Interviewer: The target is a thioredoxin domain-containing protein from Streptococcus.

Target sequence: MDFQEAVSGFEEISISTLEQKLNSEDTIIVFFGRSTCPYCRRFAPKLAQVAQEKALQVYFIDTDNLVDFEDIQDFRYQYGIKTVPGLLVGNTESVEVVCDSSLSPTEIATFILGGAEK

Starting minibinder: SEAEREALKAEVQAFLDELDAREQKHYVAMRWKTDPIIREYLFARAVLVAAVRKNKSLDTIRQLKAKLKEIAAKLQ

In silico complex, binder last:
């Protein structure tokens, strides 16, 4: 599975939409990445596997998106998304971020489900 | 011409792989607000990627790659 196949099951959103979704009680899962990054090419298939197996809706912010460029950088600065791939789980109560392309599918699932409870 | 485009895309991707490895160590997203060289770097990278995605001329892509390389040499 390549990067494009992996993210095809995610919904690409703008930062504006992401901020709206974070201001709700519903927990969301957001992947920050880009096809031009080898670490993202390794991580995205693992995230897609977890999303498919657990029937999770994953949103995608393409950090190579030039139209949303400044908003993406401002968001990453504000929320501490230091590197890509970045995985964010959050709602109005809390936001958790991990930036670690080496996570196994099991570790990704643990992060997502643990973040969803908190 | 098609072969030349594919060769240039591979060159650009290898260069971007190198830069992305440096980004992992330097947390450039955390320096975006306070370092004008980081701002210039991130924008130049995005412009190069966009030019490749839009199939701009090979000369344009080469110029943007050279510009990004120049800026990246200033990173600390």
């Amino acid at each position: 599975m390549d990067f494009q196949e992996a993210v095809s099951g995610f919904e690409e959103i703008s930062i504006s939409t992401l901020e709206q979704k974070l201001n709700s009680e519903d927990t969301i899962i957001v992947f920050f990445g880009r096809s031009t990054c080898p670490y993202c090419r390794r991580f995205a298939p693992k995230l897609a596997q977890v999303a498919q197996e657990k029937a999770l809706q994953v949103y995608f912010i393409d950090t190579d998106n030039l139209v949303d460029f400044e908003d993406i950088q401002d968001f990453r600065y504000q929320y501490g998304i230091k590197t890509v791939p970045g995985l964010l789980v959050g709602n109005t109560e809390s936001v958790e971020v991990v930036c670690d392309s080496s996570l196994s599918p099991t570790e990704i699932a643990t992060f997502i489900l643990g973040g969803a409870e908190k | 011409s098609e072969a030349e485009r594919e060769a240039l895309k591979a060159e650009v991707q290898a260069f971007l792989d190198e830069l992305d490895a440096r980004e992992q160590k330097h947390y450039v997203a955390m320096r975006w607000k306070t370092d004008p060289i980081i701002r210039e770097y991130l924008f130049a990278r995005a412009v190069l990627v966009a030019a490749v995605r839009k199939n701009k001329s090979l000369d344009t892509i080469r110029q943007l790659k050279a510009k990004l390389k120049e800026i990246a040499a200033k990173l600390q």

All structures and binding changes here are computed predictions, not laboratory measurements.

Does E23I strengthen or weaken the complex with the target?

Designer: It is predicted to weaken it, so the starting design remains the current lead. Glu23, on the binder's first helix, forms a salt bridge with the target's Arg34. Isoleucine has no charge to offer and finds no stable partner. Binder residues Gln13, Asp20 and Gln24 also lose some packing, which suggests that the salt bridge helps seat this helix.

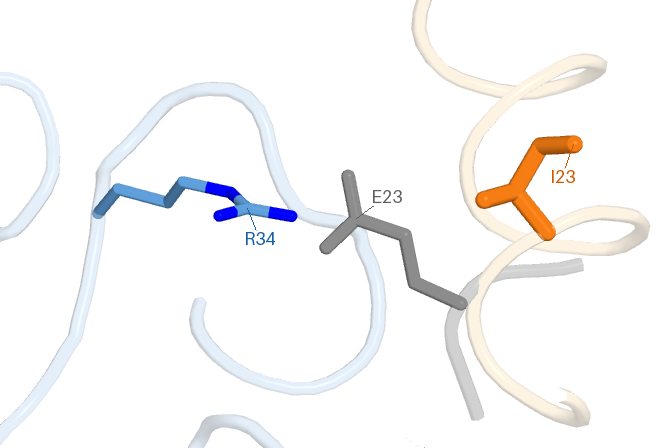
E23I beside the target's Arg34, with the old side chain in gray, the new one in orange and the target in blue. Dashes in these pictures mark polar contacts in a single prediction; the description keeps to bonds found in a majority of the models.

Interviewer: Does the M30E variant still hold onto the target as well as before?

Designer: No, it is expected to hold on less well, and it is set aside. Met30, in the binder's loop, lies against the target's Tyr77, Gly80 and Lys82. Glutamate makes a salt bridge with Lys82 but lets go of the other two, and the binder's Ala29 parts from target Arg76. An exposed charge pair seems a poor trade for methionine's flexible, nonpolar surface.

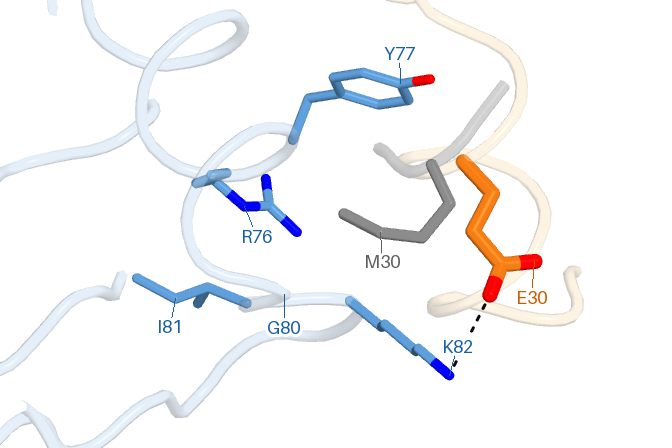
M30E with the target's Arg76, Tyr77, Gly80 and Lys82.

Interviewer: Should I worry about what R45M does to binding?

Designer: Yes, binding is predicted to worsen sharply, so arginine stays. From the binder's second helix, Arg45 makes a salt bridge with the target's Asp64 and a hydrogen bond to its Thr36, and rests against its Arg34 despite their like charges. Methionine is long but can replace neither polar interaction. That may be the cause, though the variant cannot be placed reliably on the target.

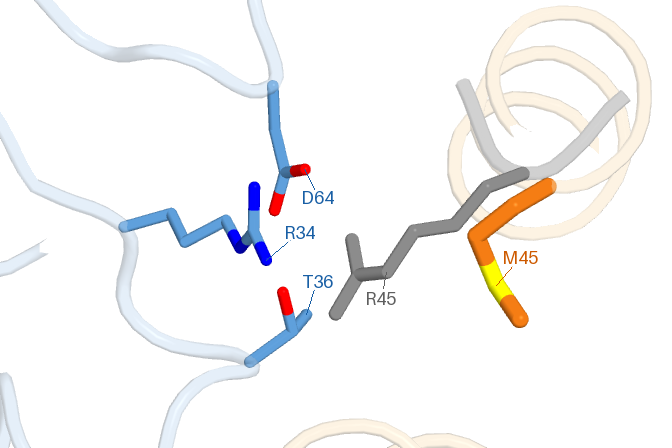
R45M laid onto the earlier design's pose, with the target's Arg34, Thr36 and Asp64.

Interviewer: Describe the predicted binding consequence of L42F.

Designer: None. Leu42, on the binder's second helix, touches the target's Phe69. Phenylalanine keeps that contact and also reaches target Gln73, while the binder's Arg39 pairs with target Glu70. However, binder residues Gln13, Ala29 and Phe43 each give up some packing. The gains and losses may roughly cancel, and the current lead keeps leucine.

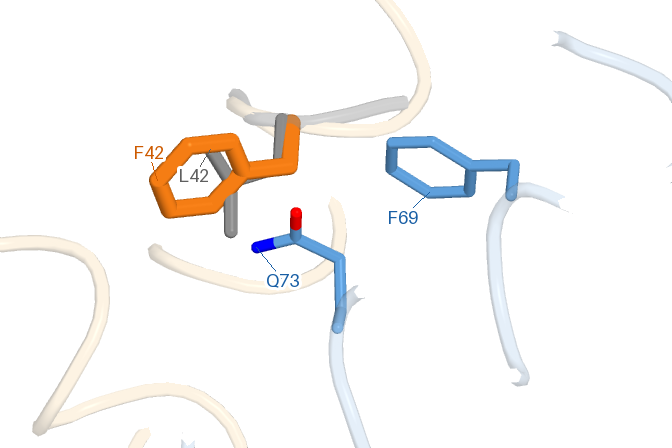
L42F with the target's Phe69 and Gln73.

Interviewer: Does D20P weaken or strengthen binding?

Designer: It weakens predicted binding greatly and is dropped. Asp20, on the binder's first helix, pairs with the target's Arg34 and sits against its Cys37. Proline removes the charge, and it lacks the backbone hydrogen that a helix uses to bond one turn to the next. Both could matter, but the modelled complex is too uncertain to show new contacts.

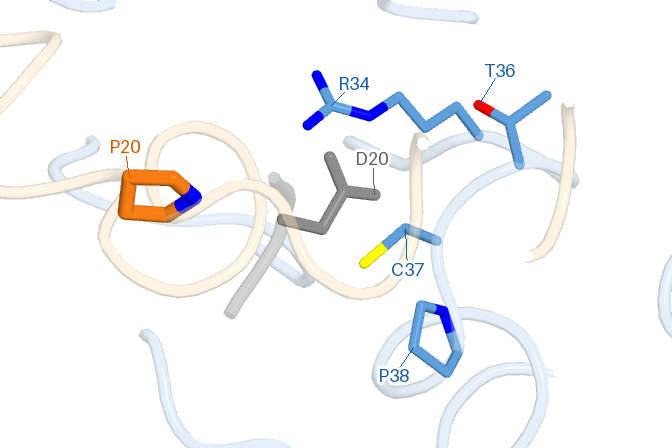
D20P laid onto the earlier design's pose, with the target's Arg34, Thr36, Cys37 and Pro38.

Interviewer: Does R45F strengthen or weaken the complex?

Designer: It weakens the modelled complex severely, so the current lead stands. No trustworthy arrangement of the two proteins emerges. A rigid, uncharged ring cannot reproduce arginine's bonds to the target's Asp64 and Thr36. Together with the methionine result, this suggests that nonpolar bulk is not enough at binder position 45.

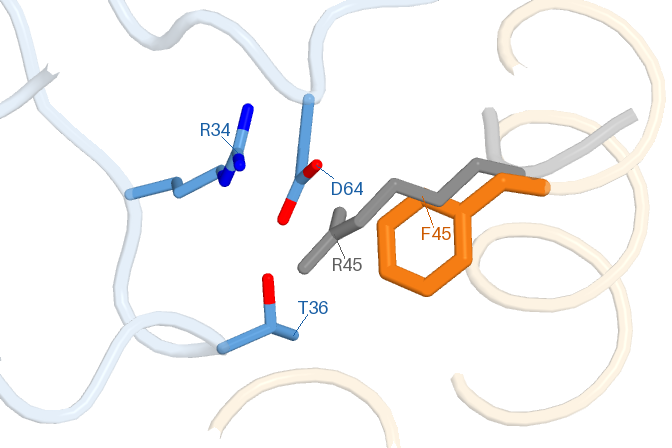
R45F laid onto the earlier design's pose, with the target's Arg34, Thr36 and Asp64.

Interviewer: Does the R45E variant hold on as well as the current lead?

Designer: No, its predicted grip is weaker, and it is not kept. Glutamate might look like a partner for the target's Arg34, but that pair does not form. It instead sits near the target's negative Asp64, probably turning attraction into repulsion. Target Thr36 also loses its hydrogen bonds with both binder position 45 and the binder's Gln13.

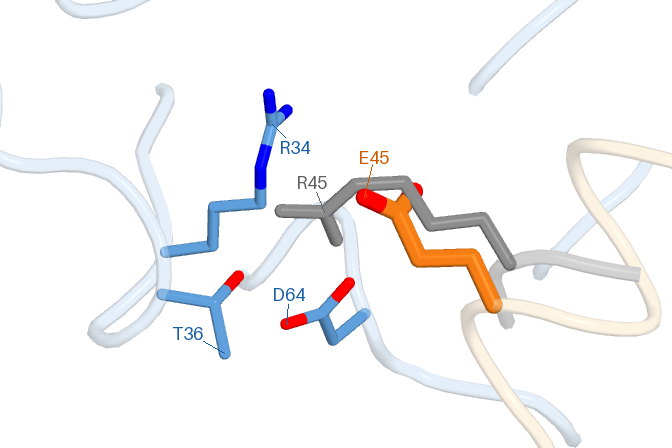
R45E with the target's Arg34, Thr36 and Asp64.

Interviewer: Is D20L anything to worry about?

Designer: Yes, binding is predicted to worsen, so the binder keeps Asp20. Leucine suits a helix and spreads across the target's Cys37, Pro38 and Tyr39. But the salt bridge to target Arg34 disappears, as does the hydrogen bond from the binder's Arg45 to target Thr36. Leucine and proline both remove the charge, which appears to be worth more here than extra packing.

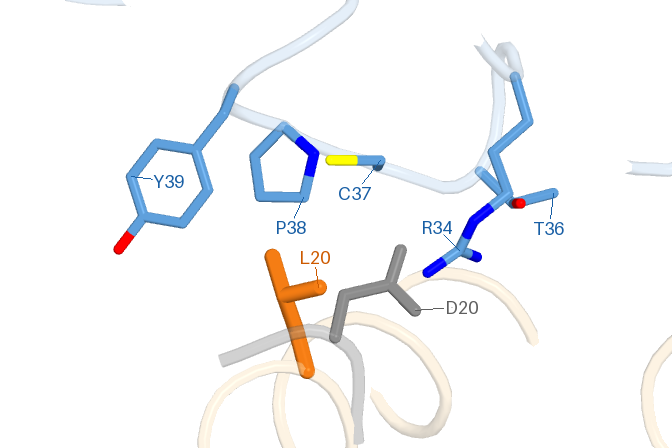
D20L with the target's Arg34, Cys37, Pro38 and Tyr39.

Interviewer: What is predicted for Q24F?

Designer: Decline. It is a steep one, and glutamine stays. Gln24, on the binder's first helix, fits against the target's Tyr39 and Thr83 and hydrogen bonds to the backbone of its Val84. Phenylalanine cannot make that bond and may be too bulky for the space. This is inferred from the old contacts, since the variant has no dependable placement.

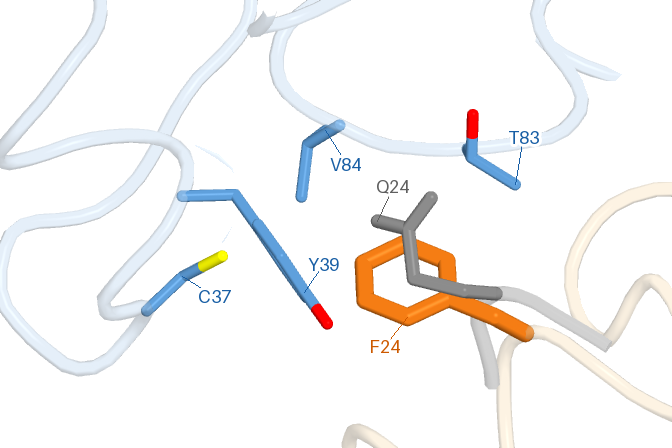
Q24F laid onto the earlier design's pose, with the target's Cys37, Tyr39, Thr83 and Val84.

Interviewer: Does A46V weaken or strengthen binding?

Designer: It strengthens predicted binding greatly, and this variant becomes the current lead. Ala46, on the binder's second helix, reaches only the target's Phe69. Valine's branched side chain meets the target's Asp64 and Leu66 too, probably filling space that alanine leaves empty on a largely nonpolar patch. Nearby, the binder's Arg39 gains a salt bridge with target Glu70, while the binder's Phe43 comes away from Leu66.

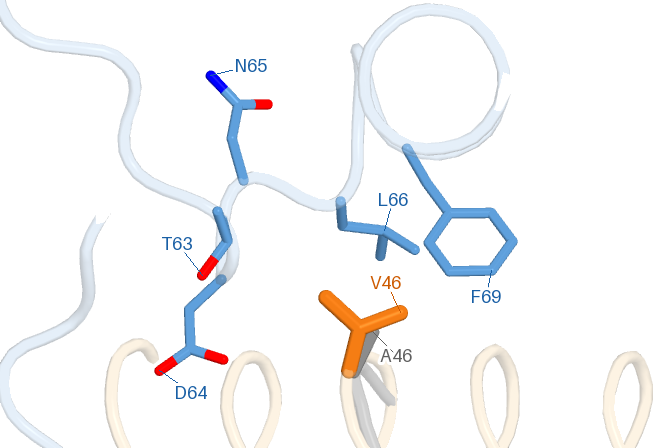
A46V with the target's Asp64, Leu66 and Phe69.

Interviewer: With Val46 in the binder, does R45E strengthen or weaken the complex?

Designer: It is again predicted to weaken it, so Arg45 is retained. Glutamate still lands near the target's Asp64, and this time the binder's Arg53 also loses its salt bridge to that residue. The binder's Gln13 again releases target Thr36. Better packing next door apparently cannot make up for the reversed charge.

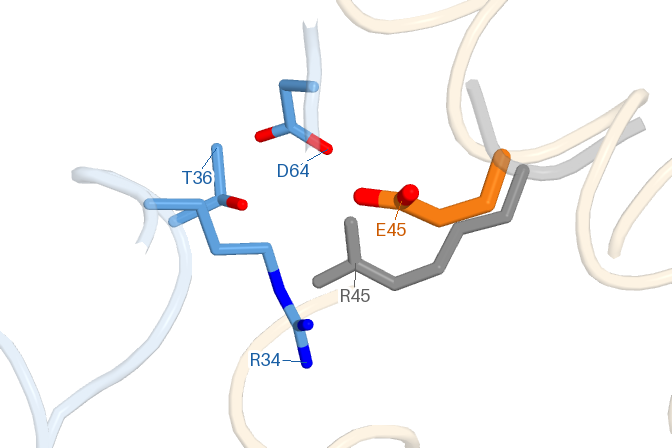
R45E with the target's Arg34, Thr36 and Asp64.

Interviewer: Does the A21L variant still hold on as well as before?

Designer: Yes, about as well in the prediction, which leaves the current lead unchanged. Ala21, on the binder's first helix, only grazes the target's Tyr39. Leucine makes fuller contact with the ring, while the salt bridge between binder Arg39 and target Glu70 drops out. Added nonpolar contact at this spot seems to bring no net benefit.

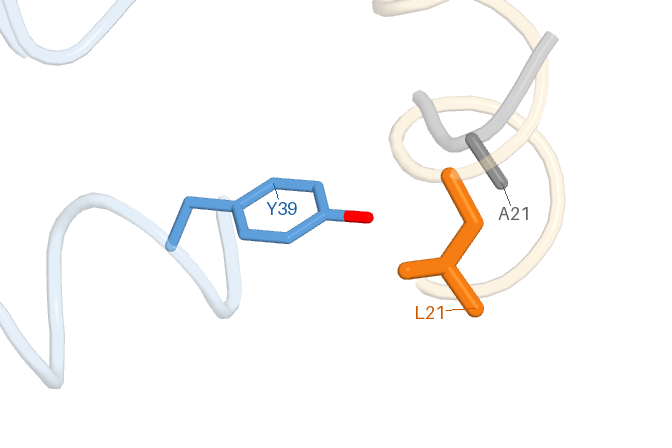
A21L with the target's Tyr39.

Interviewer: Should I be concerned about F43L?

Designer: No, it seems to leave predicted binding alone, and it is not carried forward. In the current lead, Phe43 on the second helix leans on the target's Phe69, and leucine does the same. The contact apparently does not require a pair of aromatic rings.

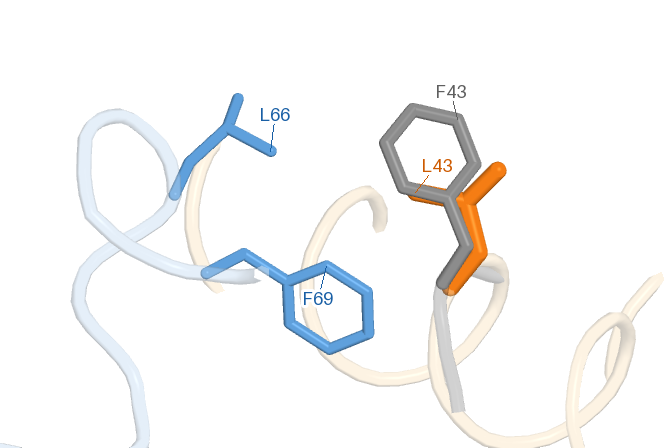
F43L with the target's Leu66 and Phe69.

Interviewer: Give me a verdict on the expected effect of F43K.

Designer: Improvement. It joins A46V in the current lead. Lysine's hydrocarbon stem preserves the contact with the target's Phe69, and its charged tip adds a salt bridge with the target's Glu70. Since leucine offers only the packing and changes little, the charge is a plausible cause. The binder's Trp32 also shifts, gaining contact with Phe69 and a hydrogen bond to target Asp74 while losing one to the backbone of target Gln73.

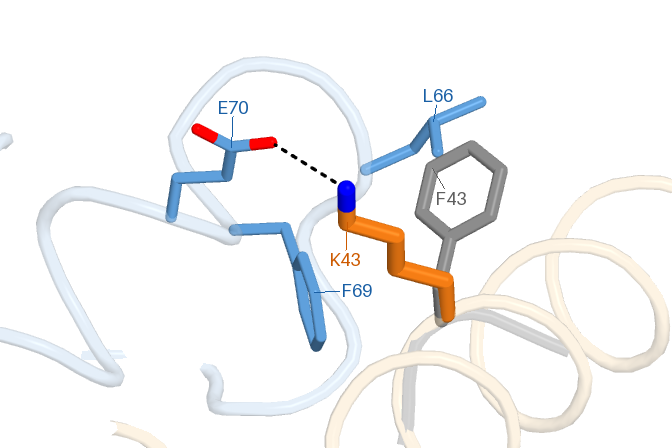
F43K with the target's Leu66, Phe69 and Glu70.

Interviewer: On this new background, does M30E weaken or strengthen binding?

Designer: It weakens computed binding, this time by a wide margin, so methionine stays. Glutamate again pairs with the target's Lys82 and abandons its Tyr77 and Gly80. Both rounds point to the value of nonpolar coverage there, though the contacts do not explain why the penalty is now larger.

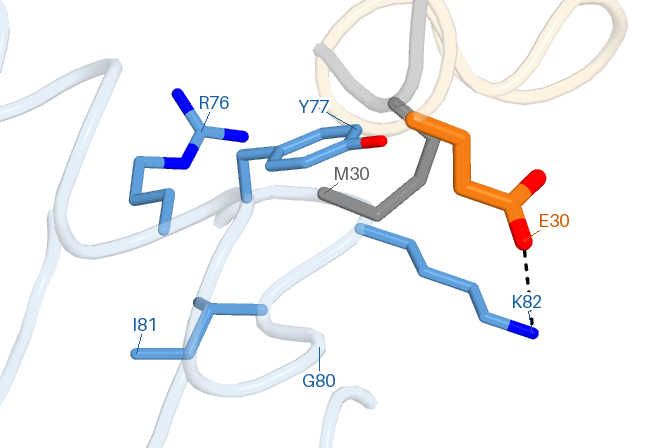
M30E with the target's Arg76, Tyr77, Gly80 and Lys82.

Interviewer: Does K56A strengthen or weaken the complex?

Designer: It is predicted to do neither, and the current lead keeps lysine. Position 56 lies in a binder loop, where neither side chain has a lasting contact with the target, which probably explains the indifference. The binder's Met30 picks up contact with target Arg76, to no evident effect.

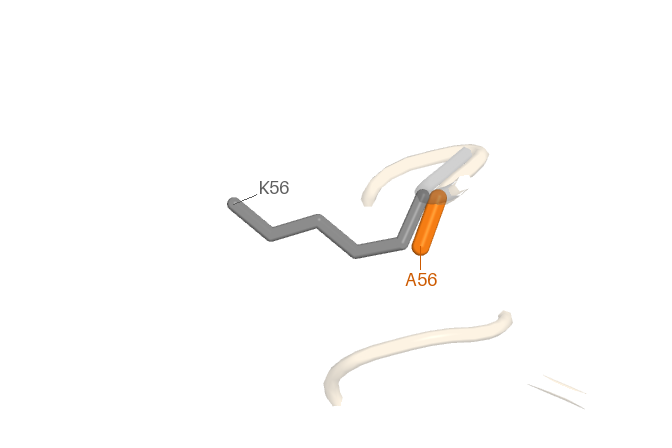
K56A, with no target residue close enough to be drawn.

Interviewer: Does the Y27P variant hold onto the target as well as before?

Designer: Yes, and it is predicted to hold on even better, making it the current lead. The binder's Tyr27 rests on the target's Lys82 and Thr83, and proline touches the same pair. The binder's Ala29 gains contact with Lys82 while its Gln24 loses contact with Thr83, so contacts alone give no clear reason. Unlike position 20, this site is in a loop, where proline's restricted backbone may steady a shape that fits the target.

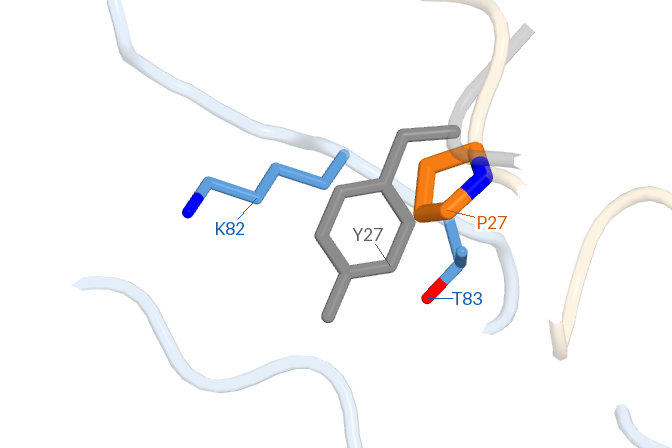
Y27P with the target's Lys82 and Thr83.

Interviewer: Which design comes out best overall?

Designer: The one carrying Y27P+F43K+A46V. Its predicted binding is far better than the starting design's, and its interface is modelled with confidence.

Its sequence is: SEAEREALKAEVQAFLDELDAREQKHPVAMRWKTDPIIREYLKARVVLVAAVRKNKSLDTIRQLKAKLKEIAAKLQ

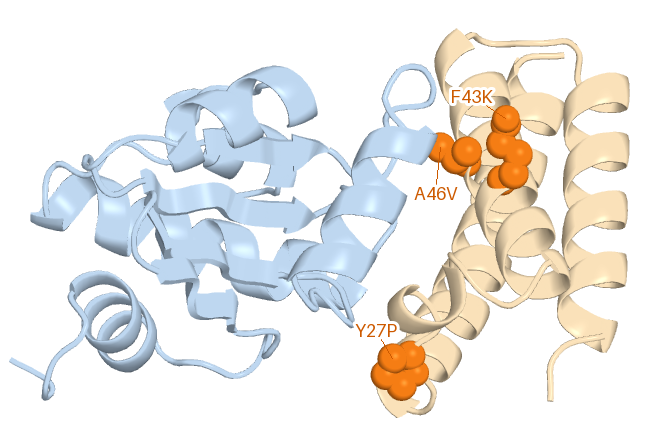
The whole final complex, with the target in pale blue, the binder in pale orange and the side chains of Y27P+F43K+A46V as orange spheres.

Interviewer: So what does this target want from a binder?

Designer: The predictions favor polar partners around the target's Arg34 and Asp64. On the binder's first helix, that means acidic Asp20 and Glu23 facing Arg34, plus Gln24 bonding to the backbone of target Val84. On its second helix, it means Arg45 reaching the target's Asp64 and Thr36.

They also favor well-fitted nonpolar side chains: Val46 against the target's Leu66 and Phe69, Met30 across its Tyr77, Gly80 and Lys82, and Pro27 beside its Lys82 and Thr83. Lysine does best of the residues tried at binder position 43, although in the final model it keeps only the Phe69 contact, so the role of its salt bridge is uncertain. Binder residues Asp17, Trp32, Lys33 and Arg53 make further polar contacts, but no round tests them directly.

Extra bulk at binder positions 21 and 42 is expected to add little. The predictions argue against removing the acids at 20 and 23, putting proline in the helix at 20, placing a large nonpolar ring at 24, introducing an acid at 30, or trading Arg45 for a nonpolar or acidic side chain.